The target is a DUF3303 domain-containing protein from the Terrabacteria group, possibly a single domain of it.

Target sequence: MLFHVTHIHSPETCPAHDPEQARATFGKILGSAEEIGVKLVGAWVDGPAHTAYFVVETDSAEKLFDLFYPALDIASAEISPVEDTLALFKRRFAEQKG

Starting antibody Fv, with heavy (HC) and light (LC) chains each numbered sequentially: VH: QVQLQESGAELVRPGASVKLSCKASGYNDNLNPMNWVKQRPGQGLEWIGNIVFFFDLTNYNQKFKDKATLTVDKSSNTAYIQLSSPTSEDSAVYYCTRKHFGVFYWGQGTTLTVSA VL: DIQLTQSPALMSASPGEKVTMTCSASSSVSRMYWYQQKPRSSPKPWIYLTSKLASGVPARFSGSGSGTSYSLTISSMEAEDAATYYCQQDGQYTSTFGGGTKLELK

This is the structural model for those sequences.
């Protein structure tokens, strides 16, 4: 199952000015996904908005929580289930022809 | 501006199940867990457990594992604690608390009185 | 489970005195949180992430520590500081509170 994650940090805890915190939070998330068993589909940052975006794939709620836990002290995380739009449209049009 | 609004005071008879609520507002976070804390008169703070809104993933203090059941209603952003078979030992103030950018914000507390 | 031991359980201080109270953890923790509670009130965030002051907390308060040993310090006691102070650790799955230090005005 695919999940989209919006991750917002406060200006006071912004990792852009603290390399050690950036390593312990974002670096840990990016570096530990494979080991935890979560597929990291993509990760992006909007620096001016203090926001990071992730798309990840897993079937385990516990693994998903474990992946993002290192940053929960300094940030909020909003997780939403998502589906591949192209795959969805292909299936729906194939069923209609069917 | 995050806020935690708890349900009003409750008076129950022993054995009557009770469910207390905590509504979260101003959060854009569904992964930081909601925590429940018990404080009996003149005593300290006891952590009961927590629940993650997005997954209903729960963790309990072993002491409360068979006493408390934590649930959430995602659509109303409300967390619940249900106490089974209440006794006078369960008479206390129950707080909800949740982290937001490193700070734990607290509800105002719900006083539960279990009558003799 | 990580146990937190606060010392002393009860203390008093005169106005102007320096106050230090401690919170010891049974195993290493990365952060400590502190709360001030006065009678008939909910606990108020006081110190978060070990050393940061919560909104509205006077600058005479400070927090420090690492590993298993943490402290809250008041550089100069004031009457309004009389309260009970609790420490908290918040782990990945579970959380723990200390037993509290009651600080009285002498």
């Amino acid at each position: 199952m695919l999940f989209h994650v919006t991750h917002i940090h406060s200006p006071e805890t912004c990792p852009a000015h603290d390399p050690e915190q950036a390593r312990a939070t974002f670096g840990k998330i990016l570096g530990s996904a494979e080991e935890i068993g979560v597929k990291l589909v993509g990760a992006w940052v909007d620096g001016p908005a203090h926001t990071a975006y992730f798309v990840v794939e897993t079937d385990s709620a516990e693994k998903l929580f474990d992946l993002f836990y290192p940053a929960l002290d300094i940030a909020s995380a909003e997780i939403s289930p998502v589906e591949d739009t192209l795959a969805l449209f292909k299936r729906r049009f194939a069923e209609q022809k069917g | 501006q995050v806020q935690l609004q708890e349900s009003g005071a409750e008076l129950v008879r022993p054995g009557a199940s009770v469910k207390l609520s905590c509504k979260a507002s101003g959060y854009n976070d569904n992964l930081n867990p909601m925590n429940w804390v018990k404080q009996r008169p003149g005593q300290g703070l006891e952590w009961i457990g927590n629940i993650v809104f997005f997954f209903d993933l729960t963790n309990y203090n072993q002491k409360f594992k068979d006493k408390a059941t934590l649930t959430v209603d995602k659509s109303s952003n409300t967390a619940y604690i249900q106490l089974s078979s209440p006794t006078s030992e369960d008479s206390a103030v129950y707080y909800c608390t949740r982290k937001h950018f490193g700070v734990f914000y607290w509800g105002q507390g719900t006083t539960l009185t279990v009558s003799a | 489970d990580i146990q937190l031991t606060q010392s002393p359980a009860l203390m008093s201080a005169s106005p102007g005195e320096k106050v230090t109270m401690t919170c010891s953890a049974s195993s290493s923790v990365s952060r400590m949180y502190w709360y001030q509670q006065k009678p008939r009130s909910s606990p108020k965030p006081w110190i978060y992430l070990t050393s940061k002051l919560a909104s509205g907390v006077p600058a005479r308060f400070s927090g420090s520590g690492s590993g298993t040993s943490y402290s809250l310090t008041i550089s100069s006691m004031e009457a309004e500081d009389a309260a009970t102070y609790y420490c908290q650790q918040d782990g990945q799955y579970t959380s723990t509170f200390g037993g509290g230090t009651k600080l009285e005005l002498k």

All structures and outcomes described here came from computation, and none was measured in the lab.

## Trial 1: Two aromatics in CDR-H1

HC Asp29→Phe and HC Asn30→Tyr together were predicted to impair binding. The original residues had made three hydrogen bonds to the backbone of a target strand, at Ala77 and Ile79. The rings packed against target Glu78 and Ile79 but left only one such bond, suggesting that small polar residues suited this strand better.

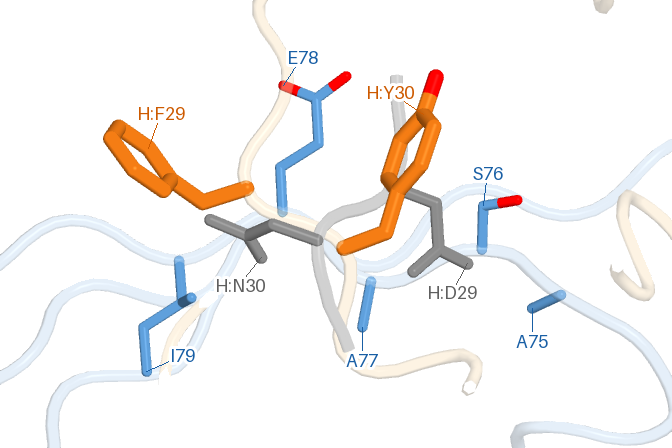
HC Asp29→Phe and Asn30→Tyr beside target Ala75 to Ile79, with old side chains gray, new ones orange and target residues blue. These views use one predicted model apiece and draw its polar contacts as dashes; some don't hold up in repeat predictions, and the text doesn't count them.

## Trial 2: HC 30 and LC 91

Pairing HC Asn30→Tyr with LC Gly91→Val was computed to be strongly unfavorable, and the complex could not be modelled reliably. Gly91, in CDR-L3, had only grazed target Tyr69. Since Tyr30 had still allowed a pose in trial 1, valine may have crowded the loop, though its effect was not isolated.

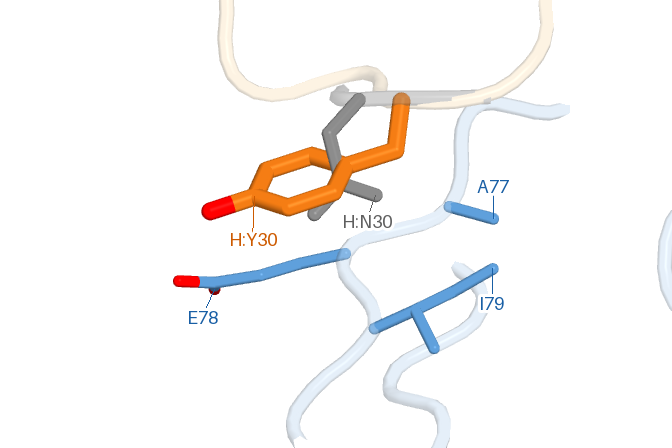
HC Asn30→Tyr near target Ala77, Glu78 and Ile79.

## Trial 3: Rings in three loops

Predicted affinity was far lower with HC Phe54→His, HC Gly102→His and LC Gly91→Phe. Phe54 had rested on target Phe3 and Ile79 to Pro81, while Gly102 had made a backbone hydrogen bond to target Asp73. No dependable pose emerged, so a more polar ring at 54 and added bulk at either glycine all remained possible causes.

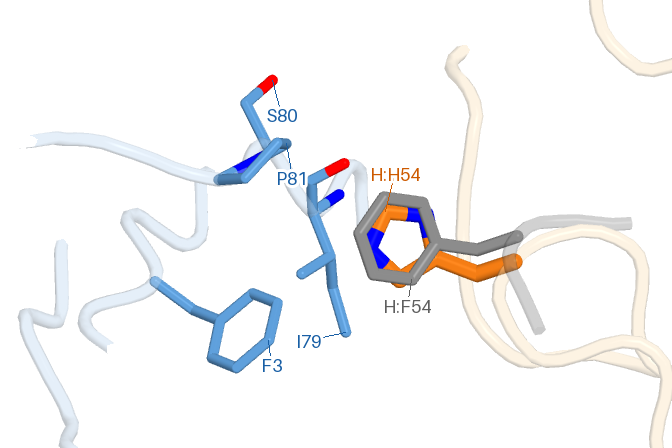
HC Phe54→His, laid onto the earlier design's pose, with target Phe3, Ile79, Ser80 and Pro81.

## Trial 4: A tyrosine in CDR-L1

LC Tyr33→Leu left predicted affinity essentially unchanged and was not kept. Tyrosine had hydrogen-bonded to target Asp73, whereas leucine made no lasting contact. The bond appeared dispensable, perhaps because HC Lys99 and LC Arg31 already offered that aspartate salt bridges.

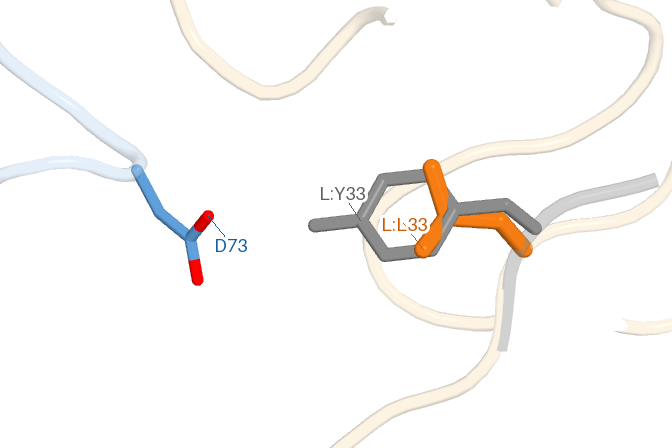
LC Tyr33→Leu next to target Asp73.

## Trial 5: Two positive charges

HC Phe101→Lys with LC Gln92→Arg was predicted to improve binding, and both entered the working design. Lys101, in CDR-H3, kept the ring's packing against target Ile8, His9 and Ser10 but lost Ala75.

Gln92 had hydrogen-bonded to Asp66 on a target helix. Arginine formed salt bridges with both Asp66 and Glu62, added packing on Phe65 and stayed in contact with Tyr69. A long cationic side chain was a plausible match for this acidic, aromatic surface, although the gain belonged to the pair of mutations.

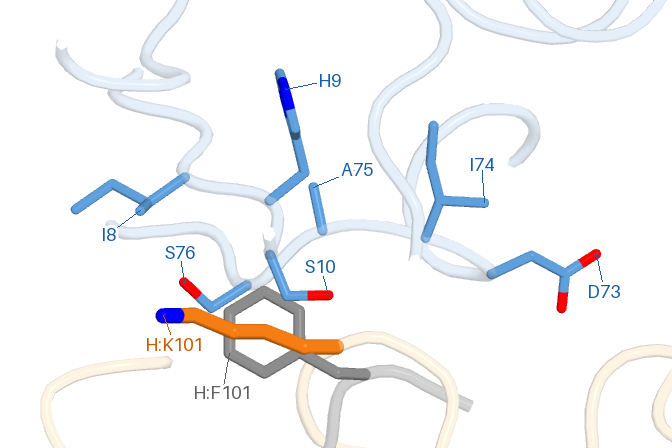
HC Phe101→Lys with target Ile8 to Ser10 and Asp73 to Ser76.

## Trial 6: HC 28, 54 and 57

The combination of HC Asn28→His, HC Phe54→Leu and HC Leu57→Ala was computed to be favorable and became the working design. Histidine, like asparagine, only brushed the target strand. In CDR-H2, Leu54 gave up target Phe3 and Pro81, kept Ile79 and reached Ala61, while Ala57 lost touch with Phe65.

Meanwhile HC Leu31 gained packing on target Phe65 and Phe68. Trimming CDR-H2 may have let the neighboring loop settle against the helix.

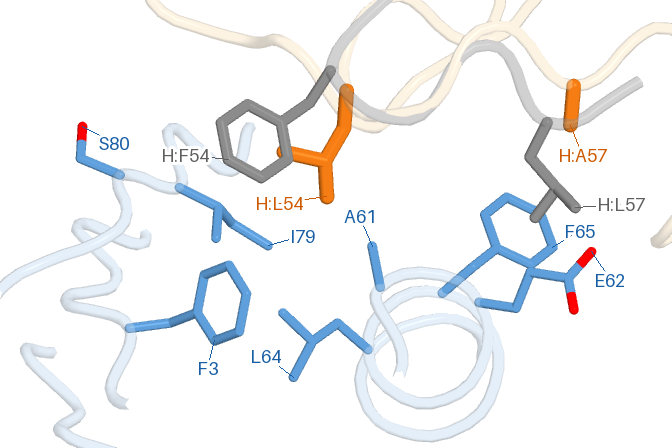
HC Phe54→Leu and Leu57→Ala among target Phe3, Ala61, Glu62, Leu64, Phe65 and Ile79.

## Trial 7: Neutral side chains at HC 99 and LC 92

Predicted affinity fell with HC Lys99→Met and LC Arg92→Gln. Methionine still packed against target Asp73, and glutamine hydrogen-bonded to target Asp66, but both salt bridges were gone. With much of the packing preserved, lost charge pairing at one or both sites was the likeliest explanation.

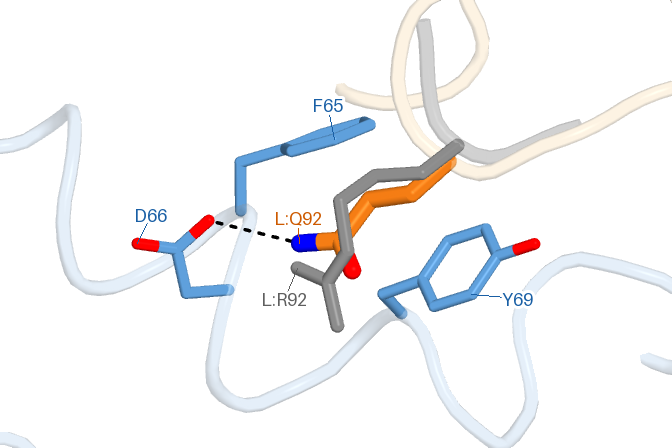
LC Arg92→Gln beside target Phe65, Asp66 and Tyr69.

## Trial 8: HC 54 with LC 31 and 92

HC Leu54→Phe, LC Arg31→Tyr and LC Arg92→Pro were together computed to be unfavorable. Phe54 traded target Ala61 for Phe3. Tyr31 found a hydrogen bond to target Gln21 but could not keep the salt bridge to Asp73. Pro92 retained only packing on target Tyr69, losing a backbone hydrogen bond there and the salt bridge to Asp66. Again, removing two positive charges accompanied weaker predicted binding.

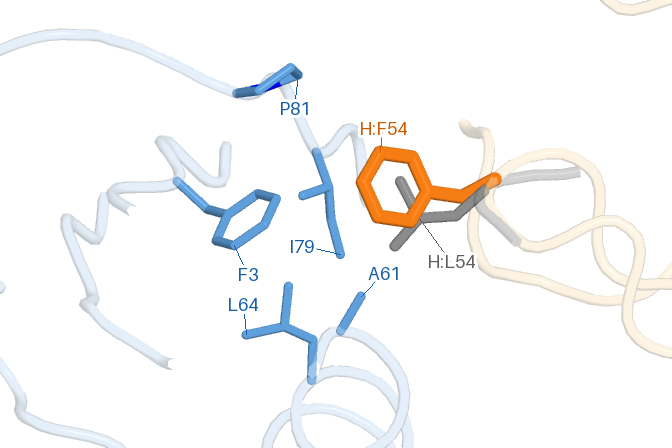
HC Leu54→Phe with target Phe3, Ala61, Leu64, Ile79 and Pro81.

## Trial 9: HC 28 and 30 with LC 32

HC His28→Ser, HC Asn30→Thr and LC Met32→Phe were predicted to impair binding severely. Ser28 packed on target Glu78. Thr30 kept the backbone bond to target Ala77 but lost asparagine's hydrogen bond and packing at Ile79, and HC Leu54 also let go of Ile79.

LC position 32 made no steady target contact with either side chain, so any effect there was probably indirect. The loosened hold on Ile79 may explain only part of so large a drop.

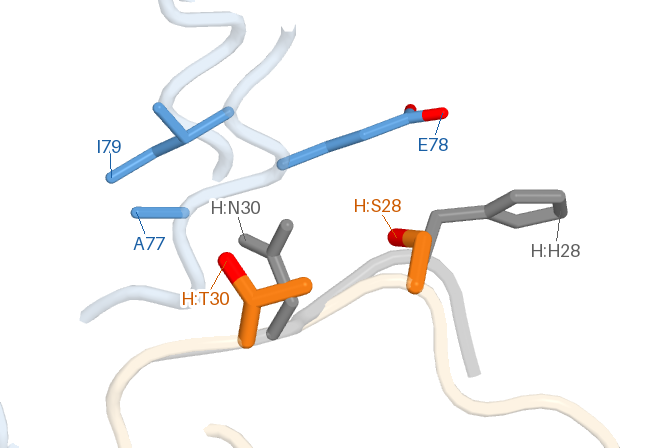
HC His28→Ser and Asn30→Thr along target Ala77, Glu78 and Ile79.

## Trial 10: HC 29 and LC 91

With HC Asp29→Ser and LC Gly91→Arg, predicted affinity was much lower and no reliable pose was found. Asp29 had packed on target Ser76 and Ala77, and Gly91 had lain at the edge of Tyr69. Valine, phenylalanine and arginine at LC 91 had now each accompanied a lost pose. That pointed to a need for glycine's small size or flexibility, though other mutations were always present.

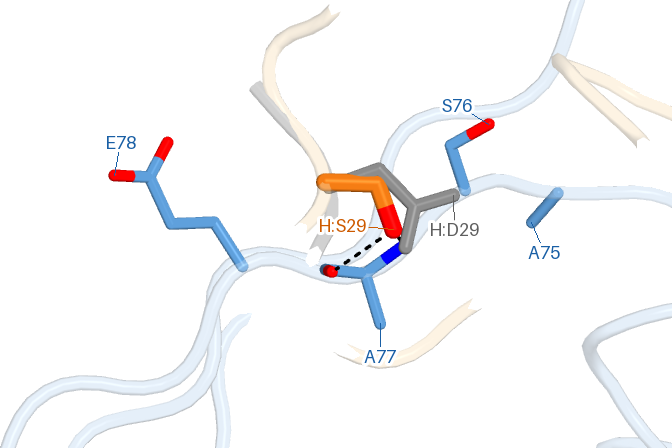
HC Asp29→Ser near target Ala75 to Glu78.

## Trial 11: HC 28 and 52

Predicted affinity rose with HC His28→Asn and HC Val52→Ile, and both were carried forward. The restored asparagine packed on target Glu78, which histidine had only skimmed. Isoleucine, one carbon larger than valine, turned a marginal contact with target Phe65 into packing, plausibly filling a small gap. HC Tyr27 also engaged target Thr6, Ile8 and Ser76.

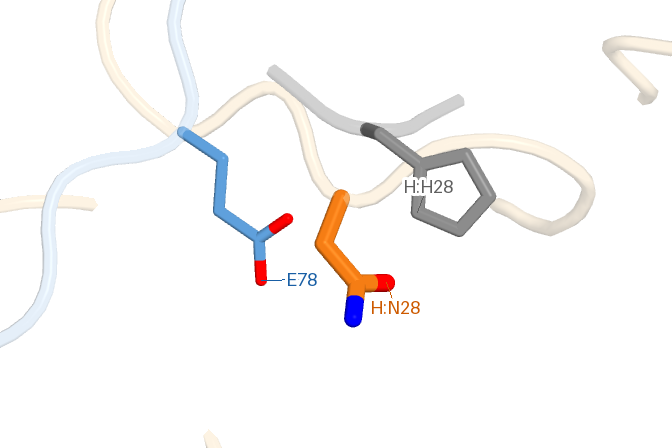
HC His28→Asn beside target Glu78.

## Trial 12: The leucine in CDR-H1

On its own, HC Leu31→Phe was computed to be highly unfavorable. Leucine had sat between the target's helix and strand, touching Phe65, Phe68, Leu72, Ala77 and Ile79. Phenylalanine kept most of these but exchanged Phe68 for Leu64, and HC Tyr27 lost its target contacts. The rigid ring probably fitted this hydrophobic groove poorly and shifted the loop, even though it was equally nonpolar in character.

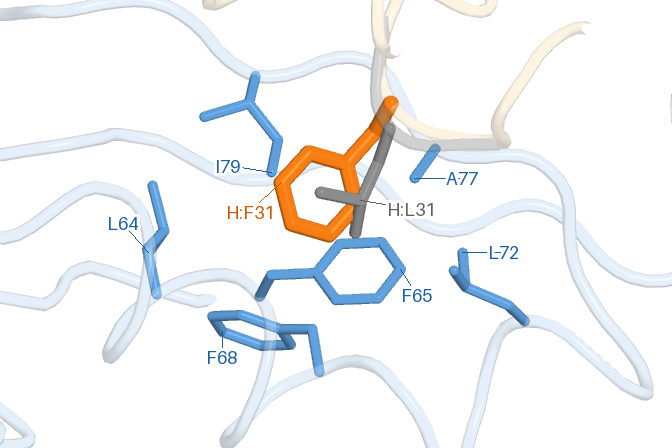
HC Leu31→Phe among target Leu64, Phe65, Phe68, Leu72, Ala77 and Ile79.

## Trial 13: Two tryptophans

Introducing HC Leu54→Trp and LC Arg92→Trp was predicted to impair binding greatly, leaving no trustworthy pose. Leu54 had nestled against target Ala61, Leu64 and Ile79, where an indole may have been too large. At LC 92, tryptophan could not replace the salt bridge to target Asp66. Either mutation could have been responsible.

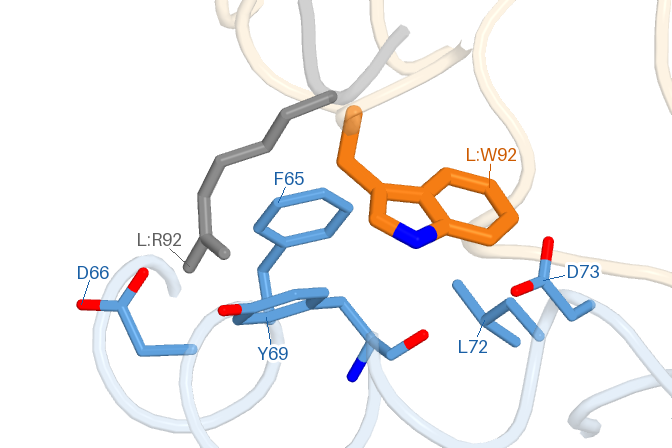
LC Arg92→Trp with target Phe65, Asp66, Tyr69, Leu72 and Asp73.

## Trial 14: The lysine in CDR-H3

The single mutation HC Lys99→Arg was predicted to improve binding and joined the working design. Lysine had formed a salt bridge with target Asp73. Arginine packed on that residue without the bridge and hydrogen-bonded to the backbone of target Leu72, while LC Arg31 gained packing on Asp73. The guanidinium group may have offered better hydrogen-bond geometry while keeping a positive charge nearby.

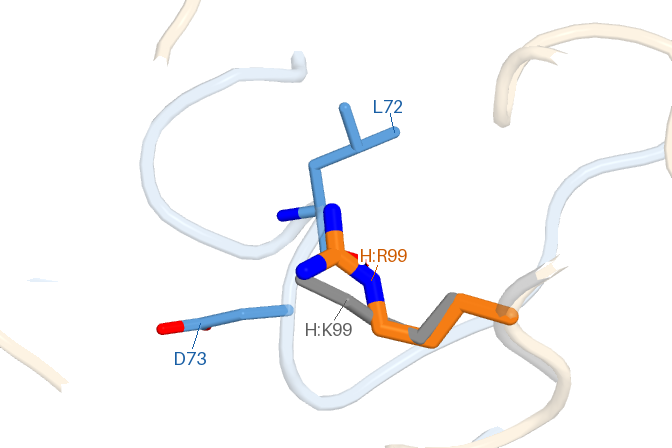
HC Lys99→Arg beside target Leu72 and Asp73.

## Trial 15: Two asparagines

HC Tyr27→Asn with HC Phe55→Asn was computed to be roughly neutral, so the working design stood. Asn27 lost tyrosine's contacts with target Thr6, Ile8 and Ser76. Asn55 only grazed target Ala61 and Glu62, where phenylalanine had packed on both and on Phe65. Several hydrogen bonds to target Ser76 also disappeared. The contacts did not explain why these losses cost so little.

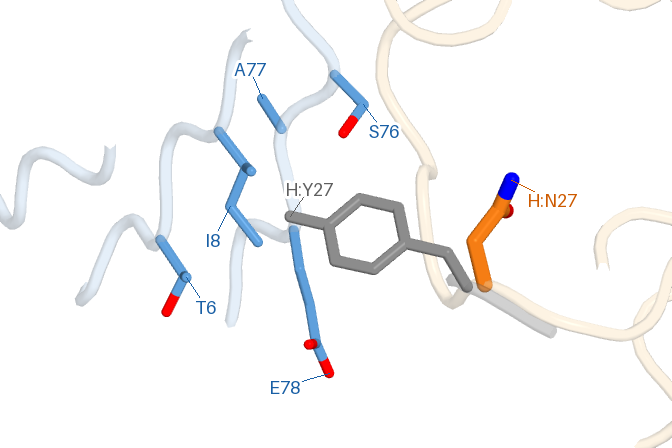
HC Tyr27→Asn with target Thr6, Ile8 and Ser76 to Glu78.

## What the target wants

The best design came from trial 14, with a confidently modelled interface and far higher predicted affinity than the start. It carried HC Val52→Ile, Phe54→Leu, Leu57→Ala, Lys99→Arg and Phe101→Lys, plus LC Gln92→Arg.

Final sequence: VH: QVQLQESGAELVRPGASVKLSCKASGYNDNLNPMNWVKQRPGQGLEWIGNIIFLFDATNYNQKFKDKATLTVDKSSNTAYIQLSSPTSEDSAVYYCTRRHKGVFYWGQGTTLTVSA VL: DIQLTQSPALMSASPGEKVTMTCSASSSVSRMYWYQQKPRSSPKPWIYLTSKLASGVPARFSGSGSGTSYSLTISSMEAEDAATYYCQQDGRYTSTFGGGTKLELK

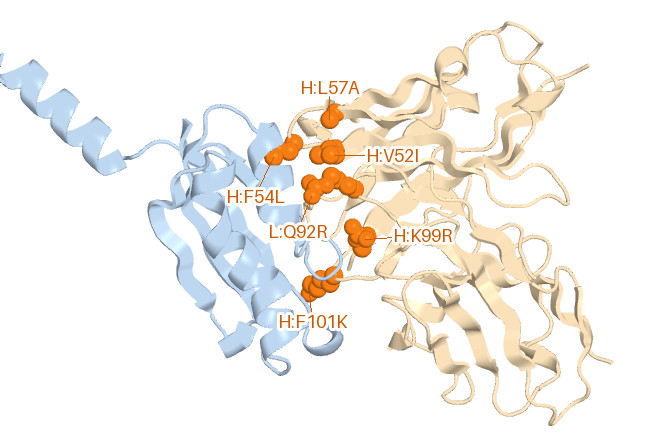
The final complex, with the target pale blue, the binder pale orange and side chains that differ from the start as orange spheres.

The predictions favored moderately sized aliphatic side chains on the target's hydrophobic surface: leucine at HC 31 in the groove lined by Phe65, Phe68, Leu72 and Ile79, isoleucine at HC 52 against Phe65, and leucine at HC 54 by Ala61 and Ile79. Along the target strand from Ser76 to Ile79, they favored small polar residues, with HC Asp29 and Asn30 supplying hydrogen bonds.

They also favored positive charge facing the target's acidic residues, with LC Arg92 at Asp66 and both LC Arg31 and HC Arg99 around Asp73. HC Lys101 fitted beside target Ile8 to Ser10, while LC Tyr33, HC Tyr27 and HC Phe55 appeared more replaceable.

The clearest thing to avoid was phenylalanine at HC 31. Variants that replaced LC Gly91 or HC Asn30, removed those positive charges, or put a ring in place of HC Leu54 also had lower predicted affinity, though that evidence came only from combined mutations.